The target is a bacterial holo-[acyl-carrier-protein] synthase.

Target sequence: MIKGVGIDLVKIERIKKAINNNGKFLERVFTKKEIIRGEKKKNRYQFYGALFATKEAVMKALGTGWRKGVRWRDIQIIHNNDGKPEVRLVGKTKEIAKKLGINEVLVSMSHTKEYAVAQAIAIKHGLARINNG

Starting minibinder sequence: SNKEYYKVLREAFLEEIKKIGEEFGDKELAKKLEKKFKSSFNPDLPIPDFVKIFIALLLQLADDDDDVDVSVSVVKVD

Structure prediction before any mutation:
């Protein structure tokens, strides 16, 4: 059963402005590990834009947000040795997912030069139950 | 059946595309995204392949020969 869907589209220029004009934005939204990786990127604002869109999409899919005590840092994007992103839910976001009976969230993210976009699909009972594989 | 599951997905995505258009104040963006989504939506695909609809959204936003890299992750809530 699909419990929620979130899509977020973010202009890269708005992320650039937020980071440059608000000294607390970067650390409020991103974990230390995410910042360390982002500061090594050639296209750092595209990297941060994709992560921000991902965090927003997940919150939307769970029917929650920062106004309900969820922090952007509770949705963490970890890059493996291949450079592929993996998403983790911690803190309040994980608690909400468990209370809703959500056991899987399918997340995708990408960007262009001007936009970052992400989607999240929150699922109860898993894809294998519905598709039998 | 998968048909009913995909109907819920389709309606949810169309609603989120509408919200994007409202957030941006850009009805033409919303129309472009909707058109691309509908043309790419295939209810016969397994759910993991559903991310191809997301690629269609990205292609609508690309202006030139940008390499579009799509990353997919499955989050297990334990």

Every structure and effect on binding described here comes from computation, not from experiment.

Problem: Y5, in the binder's first helix, rests against the target's M1, I2 and I130. What does Y5N do?

Solution: Predicted affinity is about the same, and the starting design remains the current lead. N5 touches only I2 but forms a hydrogen bond to its backbone, which may offset the lost ring.

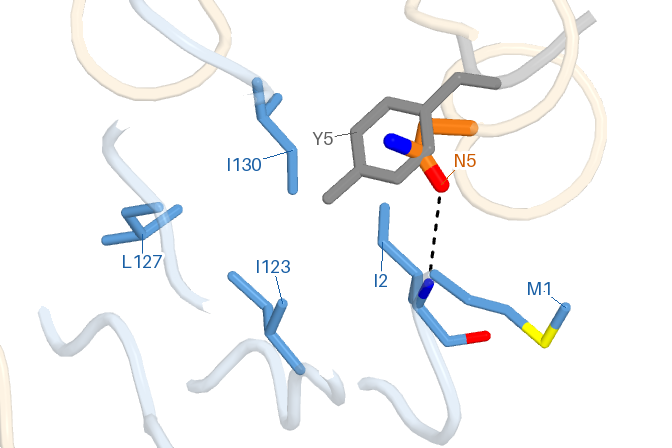
Y5N near the target's M1, I2 and I130, with the old side chain gray, the new one orange and target residues blue. In every panel, a dashed line is a polar contact in that particular model; the text counts only contacts that most of the models share.

Problem: In the binder's strand, S73 hydrogen-bonds to the backbone of target V87, V74 grazes E104 to L106, and V77 meets A97 and N103. How does S73I+V74F+V77Y fare?

Solution: This variant is predicted to diminish binding. All three larger side chains reach more of the target, but S73's side-chain bond goes, as do position 77's backbone pairing with target N103 and binder K76's salt bridge to target E104. Added bulk may not repay those polar losses.

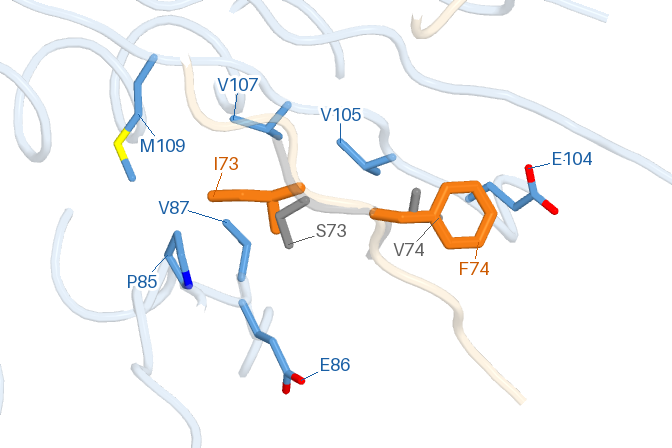
S73I+V74F beside the target's P85, V87, E104 and M109.

Problem: Binder loop residue D63 lies near the target's similarly charged E114, while V77 touches target A97 and N103. What follows from D63S+V77I?

Solution: Predicted affinity increases, making this the current lead. S63 hydrogen-bonds to target T112 and contacts E114 and Y115. I77 reaches target L89 and K98 while still pairing with N103. Relief of charge repulsion and better nonpolar contact are both plausible, and their shares cannot be separated.

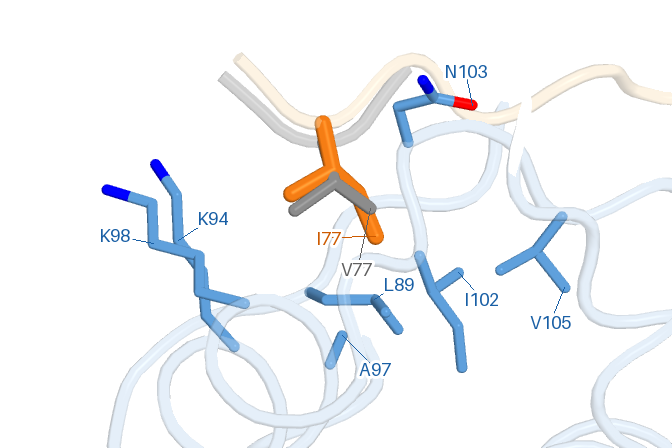
V77I among the target's L89, A97, K98 and N103.

Problem: The binder's S63 bonds to target T112, S73 bonds to the V87 backbone, and V75 sits against V87 and V105. What is the effect of S63K+S73V+V75Y?

Solution: Predicted affinity is lower than the current lead's. K63 only brushes target E114, forming no salt bridge. V73 lies against target P85 to V87, and Y75 extends to R88 and L89. The backbone pairing survives, so losing the serines' hydrogen bonds is a possible cause.

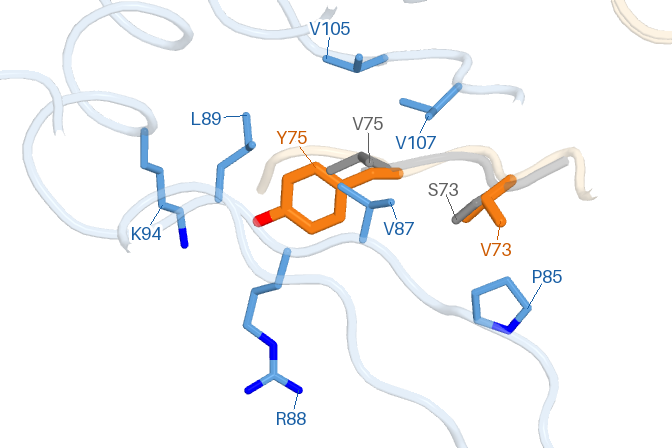
V75Y+S73V with the target's P85, V87, R88 and L89.

Problem: In the current lead, Y5 contacts the target's M1, I2 and I123 and hydrogen-bonds to H125. What happens with Y5D?

Solution: The change is predicted to diminish binding. D5 stays beside target M1 and I2 and bonds to the I2 backbone, but no longer reaches I123 or H125. Binder E16 and I20 also lose interactions with target I7, so the cost may come from how the helix settles in this background.

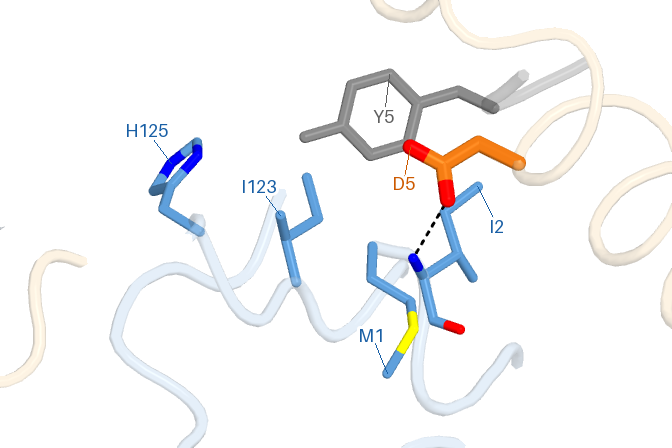
Y5D near the target's M1, I2, I123 and H125.

Problem: L59, in the binder's third helix, nestles among target S110, H111, T112, Y115 and V117. S73 bonds to the target's V87 backbone, and terminal D78 skims K94 and K98. How does L59F+S73A+D78S compare?

Solution: Predicted affinity decreases sharply. F59 retains only target T112, A73 keeps just its backbone pairing, and S78 makes little contact. Position 59 loses the most, suggesting that a rigid ring fits poorly where leucine sits, although the change is not tested alone.

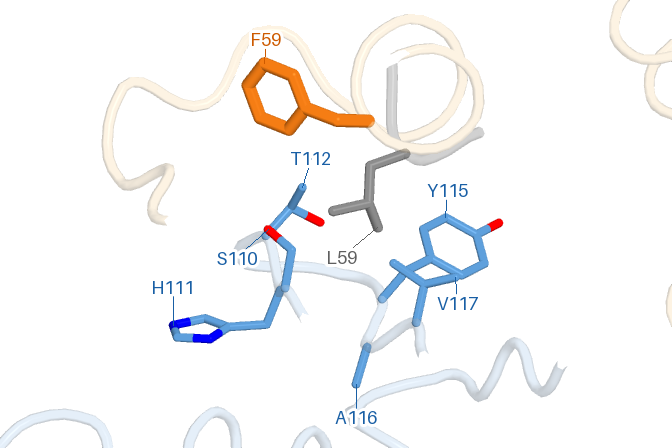
L59F beside the target's S110, H111, T112, Y115 and V117.

Problem: The hydroxyl of binder S73 bonds to the backbone of target V87. What does S73Y do by itself?

Solution: It is predicted to diminish binding. Y73 spreads across target P85, V87, V107 and M109, but the hydroxyl bond is gone and binder S71 loses touch with P85. The ring may be too large to sit comfortably beside the paired strands.

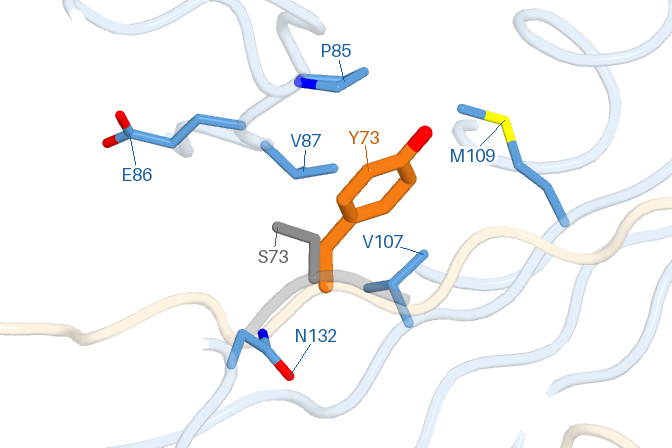
S73Y against the target's P85, V87, V107 and M109.

Problem: Binder F24 touches target L9, K11 and Y115, L58 touches L9 and V117, and S63 bonds to T112. Where does F24L+L58M+S63K leave the design?

Solution: Predicted affinity is lower. L24 keeps only target L9, M58 trades L9 for I7, and K63 again sits loosely by E114. Binder E23 gains a salt bridge to target K60, but this apparently cannot cover the reduced contact around T112 and Y115.

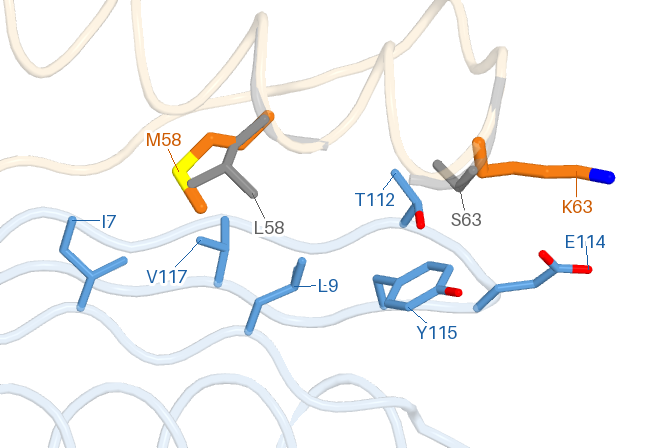
L58M+S63K near the target's I7, L9, T112, E114 and V117.

Problem: Binder L59 fills the site between target S110 and V117, V68 has slight contact with S110 to T112, and D78 with K94 and K98. What comes of L59R+V68L+D78P?

Solution: Predicted affinity decreases, and the binder shifts on the target. R59 reaches only target T112, L68 grazes S110, and P78 meets K94. Like phenylalanine, arginine fails to reproduce leucine's contacts, a likely contributor, though the shift makes the cause hard to place.

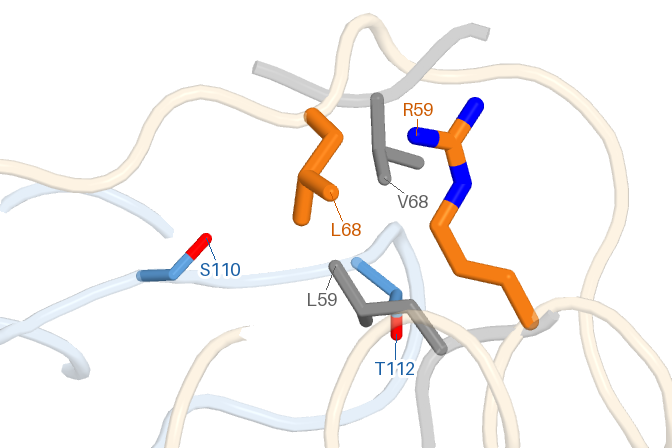
L59R+V68L near the target's S110 and T112, with the old binder laid onto the new pose.

Problem: Binder loop residue V70 lightly touches target S108 to S110, and I77 contacts L89, K98 and N103. What is the result of V70L+I77L?

Solution: Predicted affinity is much lower. L70 still makes little contact, and L77 exchanges target K98 for I102. Farther off, the hydrogen bonds from binder E16, S63 and S73 to target I7, T112 and V87 disappear. The local contacts do not explain so large a drop, which may reflect small displacements across the interface.

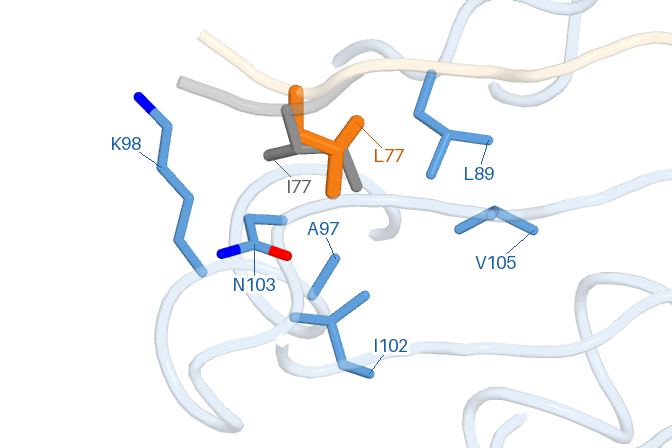
I77L among the target's L89, K98, I102 and N103.

Problem: Binder Y5 contacts target M1, I2, I123 and H125, F13 lies against I7 and I121, and V75 against V87 and V105. How does Y5D+F13N+V75A perform?

Solution: The combination is predicted to boost binding and becomes the current lead. D5 bonds to the target's I2 backbone, N13 hydrogen-bonds to Q119, and A75 keeps V87 and its backbone pairing with V105. Binder L9, V51 and I55 gain contacts, suggesting that smaller side chains let the helices settle differently. Since Y5D alone lowers predicted affinity, the gain probably depends on one or both of its companions.

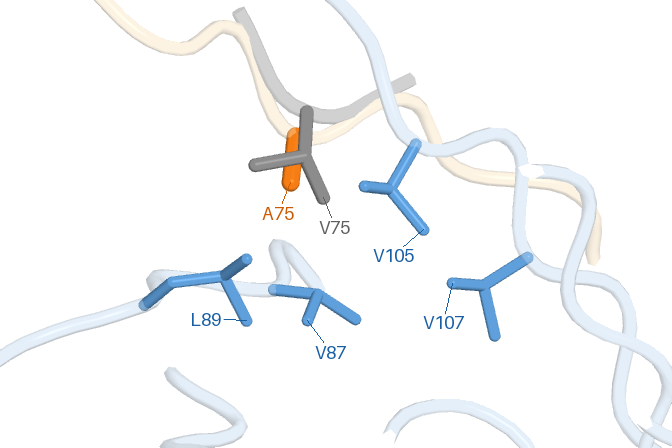
V75A beside the target's V87, L89 and V105.

Problem: V51, in the binder's third helix, faces the target's L106, S108, Q119 and I121. What does V51S do?

Solution: Predicted affinity is higher, and this variant takes over as the current lead. S51 hydrogen-bonds to target S108 and Q119. A small hydroxyl probably suits these polar side chains better than valine, which covers them without offering a bonding partner.

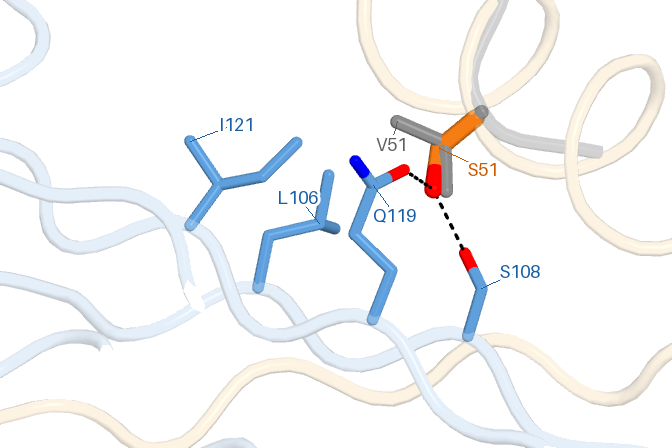
V51S with the target's L106, S108, Q119 and I121.

Problem: Binder A12 touches target V5, S51 bonds to S108 and Q119, and D65 rests on T112 while bonding to the K113 backbone. What about A12Y+S51N+D65Q?

Solution: A large decrease in affinity is predicted. Y12 extends to target G4, N51 keeps the bond to S108 but loses that to Q119, and Q65 loses the bond to K113. All three are larger, so crowding may add to the cost of the missing bonds.

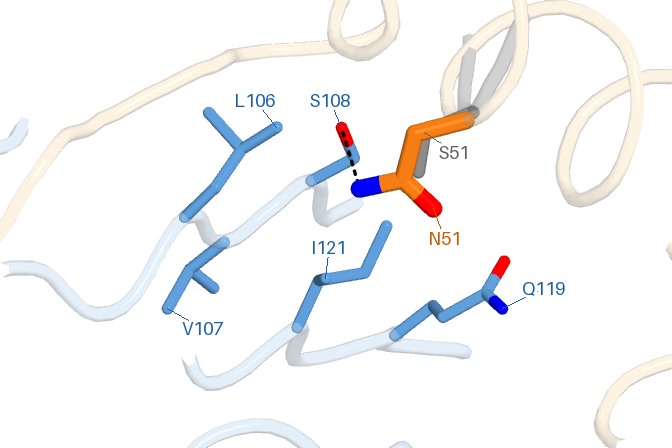
S51N near the target's S108, Q119 and I121.

Problem: Binder S73 now bonds to the backbones of target P85 and V87. How does S73A fare alone?

Solution: Predicted affinity hardly moves, and the current lead stays. A73 touches target P85 and E86 and remains paired with V107. The hydroxyl thus seems dispensable here, pointing to size as the trouble with tyrosine, and to the other changes as the trouble in L59F+S73A+D78S.

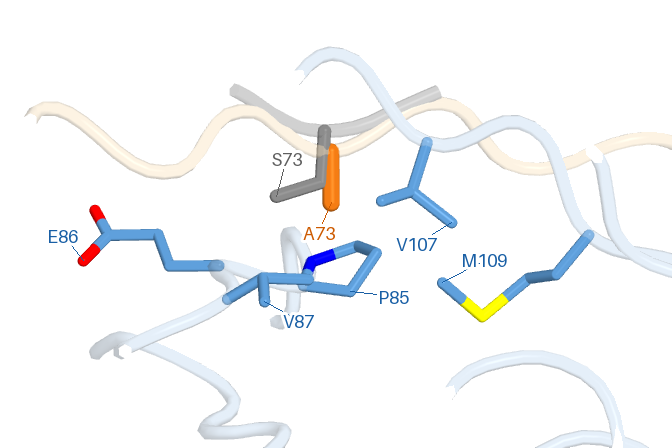
S73A beside the target's P85, E86, V87 and V107.

Problem: Binder S71 touches target P85 and pairs its backbone with M109. What follows from S71D?

Solution: Binding is predicted to be much the same, so the change is not kept. D71 preserves both interactions. This position probably contributes mainly through its backbone, with the added charge finding no new partner.

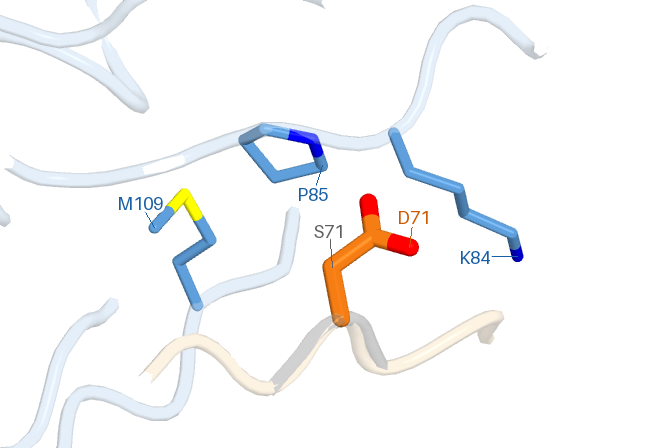
S71D near the target's K84, P85 and M109.

Problem: V8, in the binder's first helix, contacts target I2. What is the effect of V8F?

Solution: Predicted affinity is essentially unchanged, and V8 stays. F8 lies along the target from I2 to V5. There is evidently room for a ring, but the extra contact may be too superficial to matter.

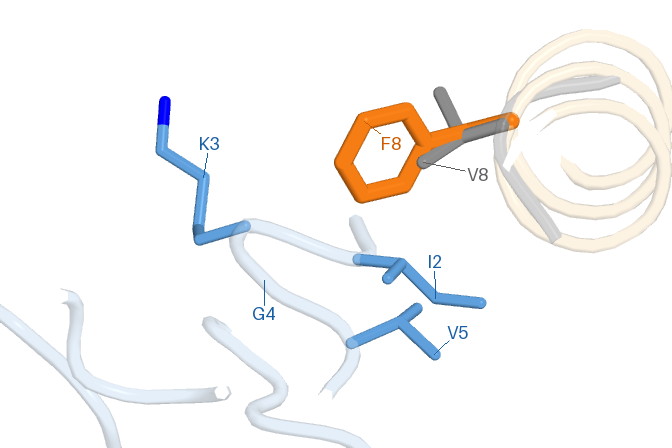
V8F along the target's I2, K3, G4 and V5.

Problem: Binder D69 bonds through its backbone to target S110, S73 bonds to P85 and V87, and K76 forms a salt bridge with E104. How does D69E+S73A+K76R compare?

Solution: No clear difference in binding is predicted, and the current lead stands. E69 keeps the backbone bond, A73 behaves as before, and R76 gives up the salt bridge, only grazing target N103. That bridge seems to add little, perhaps because water competes for its charges.

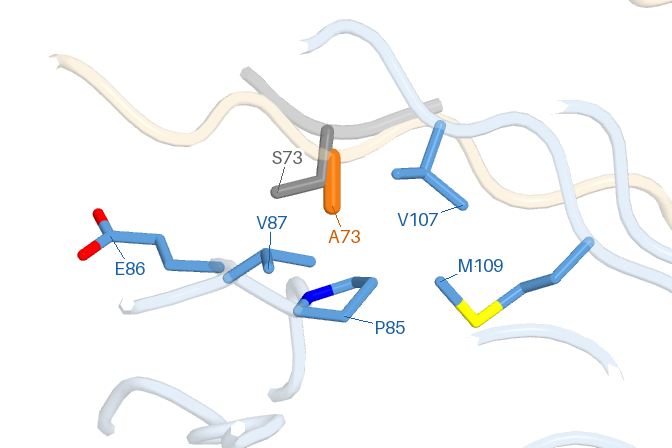
S73A with the target's P85, E86, V87 and V107.

Problem: Binder A12 sits against target V5. What does A12V do?

Solution: Predicted affinity decreases. V12 still touches only target V5, while binder V8 loses contact with I2. A branched side chain may hold the helix slightly away from the target, which would also fit the poor showing of the variant containing A12Y.

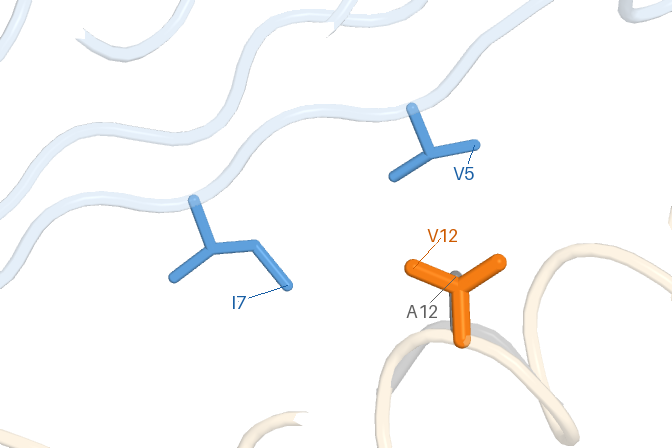
A12V near the target's V5 and I7.

Problem: In the binder's third helix, I47 skims target I2, L106 and I121, and P48 rests against L106. What comes of I47L+P48A?

Solution: Predicted affinity stays about level, so neither change is adopted. L47 makes firmer contact with target I2, while A48 loosens its hold on L106. The small gain and loss may cancel.

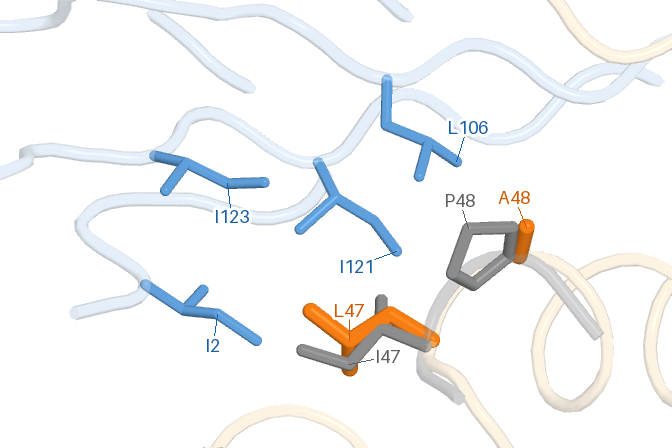
I47L+P48A beside the target's I2, L106 and I121.

The best design carries Y5D+F13N+V51S+D63S+V75A+V77I. Its modelled interface is confident, and its predicted affinity is far higher than the starting design's.

Final sequence: SNKEDYKVLREANLEEIKKIGEEFGDKELAKKLEKKFKSSFNPDLPIPDFSKIFIALLLQLASDDDDVDVSVSVAKID

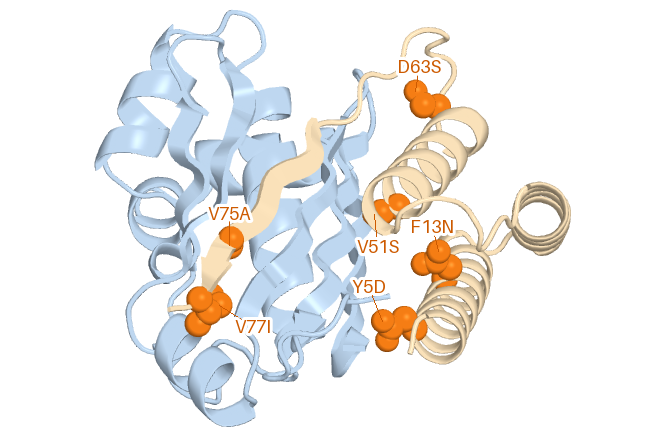
The final complex, with the target pale blue, the binder pale orange and the side chains that differ from the start as orange spheres.

The predictions favor a binder whose strand pairs through positions 71, 73, 75 and 77 with the target's M109, V107, V105 and N103. Small side chains suit this strand, with serine or alanine at 73 and alanine at 75, while isoleucine at 77 reaches the patch around target L89 and A97. On the helices, the favored pattern keeps alanine at 12 against target V5, phenylalanine at 24 against L9 and Y115, and leucine at 59 between S110 and V117.

Where the target is polar, the predictions favor short hydrogen-bonding side chains. The clearest case is binder S51 against target S108 and Q119. Binder N13 by target Q119 and S63 by T112 and E114 fit the pattern, though each arrives with other changes, and aspartate at 5 is favored only in combination.

Predicted affinity argues against tyrosine at binder position 73 and valine at 12. With less certainty, since they appear only in combined variants, it also argues against lysine at 63, phenylalanine or arginine at 59, asparagine at 51, tyrosine at 75 or 77, and the pair V70L+I77L. Covering more of this target with larger side chains does not by itself improve predicted binding.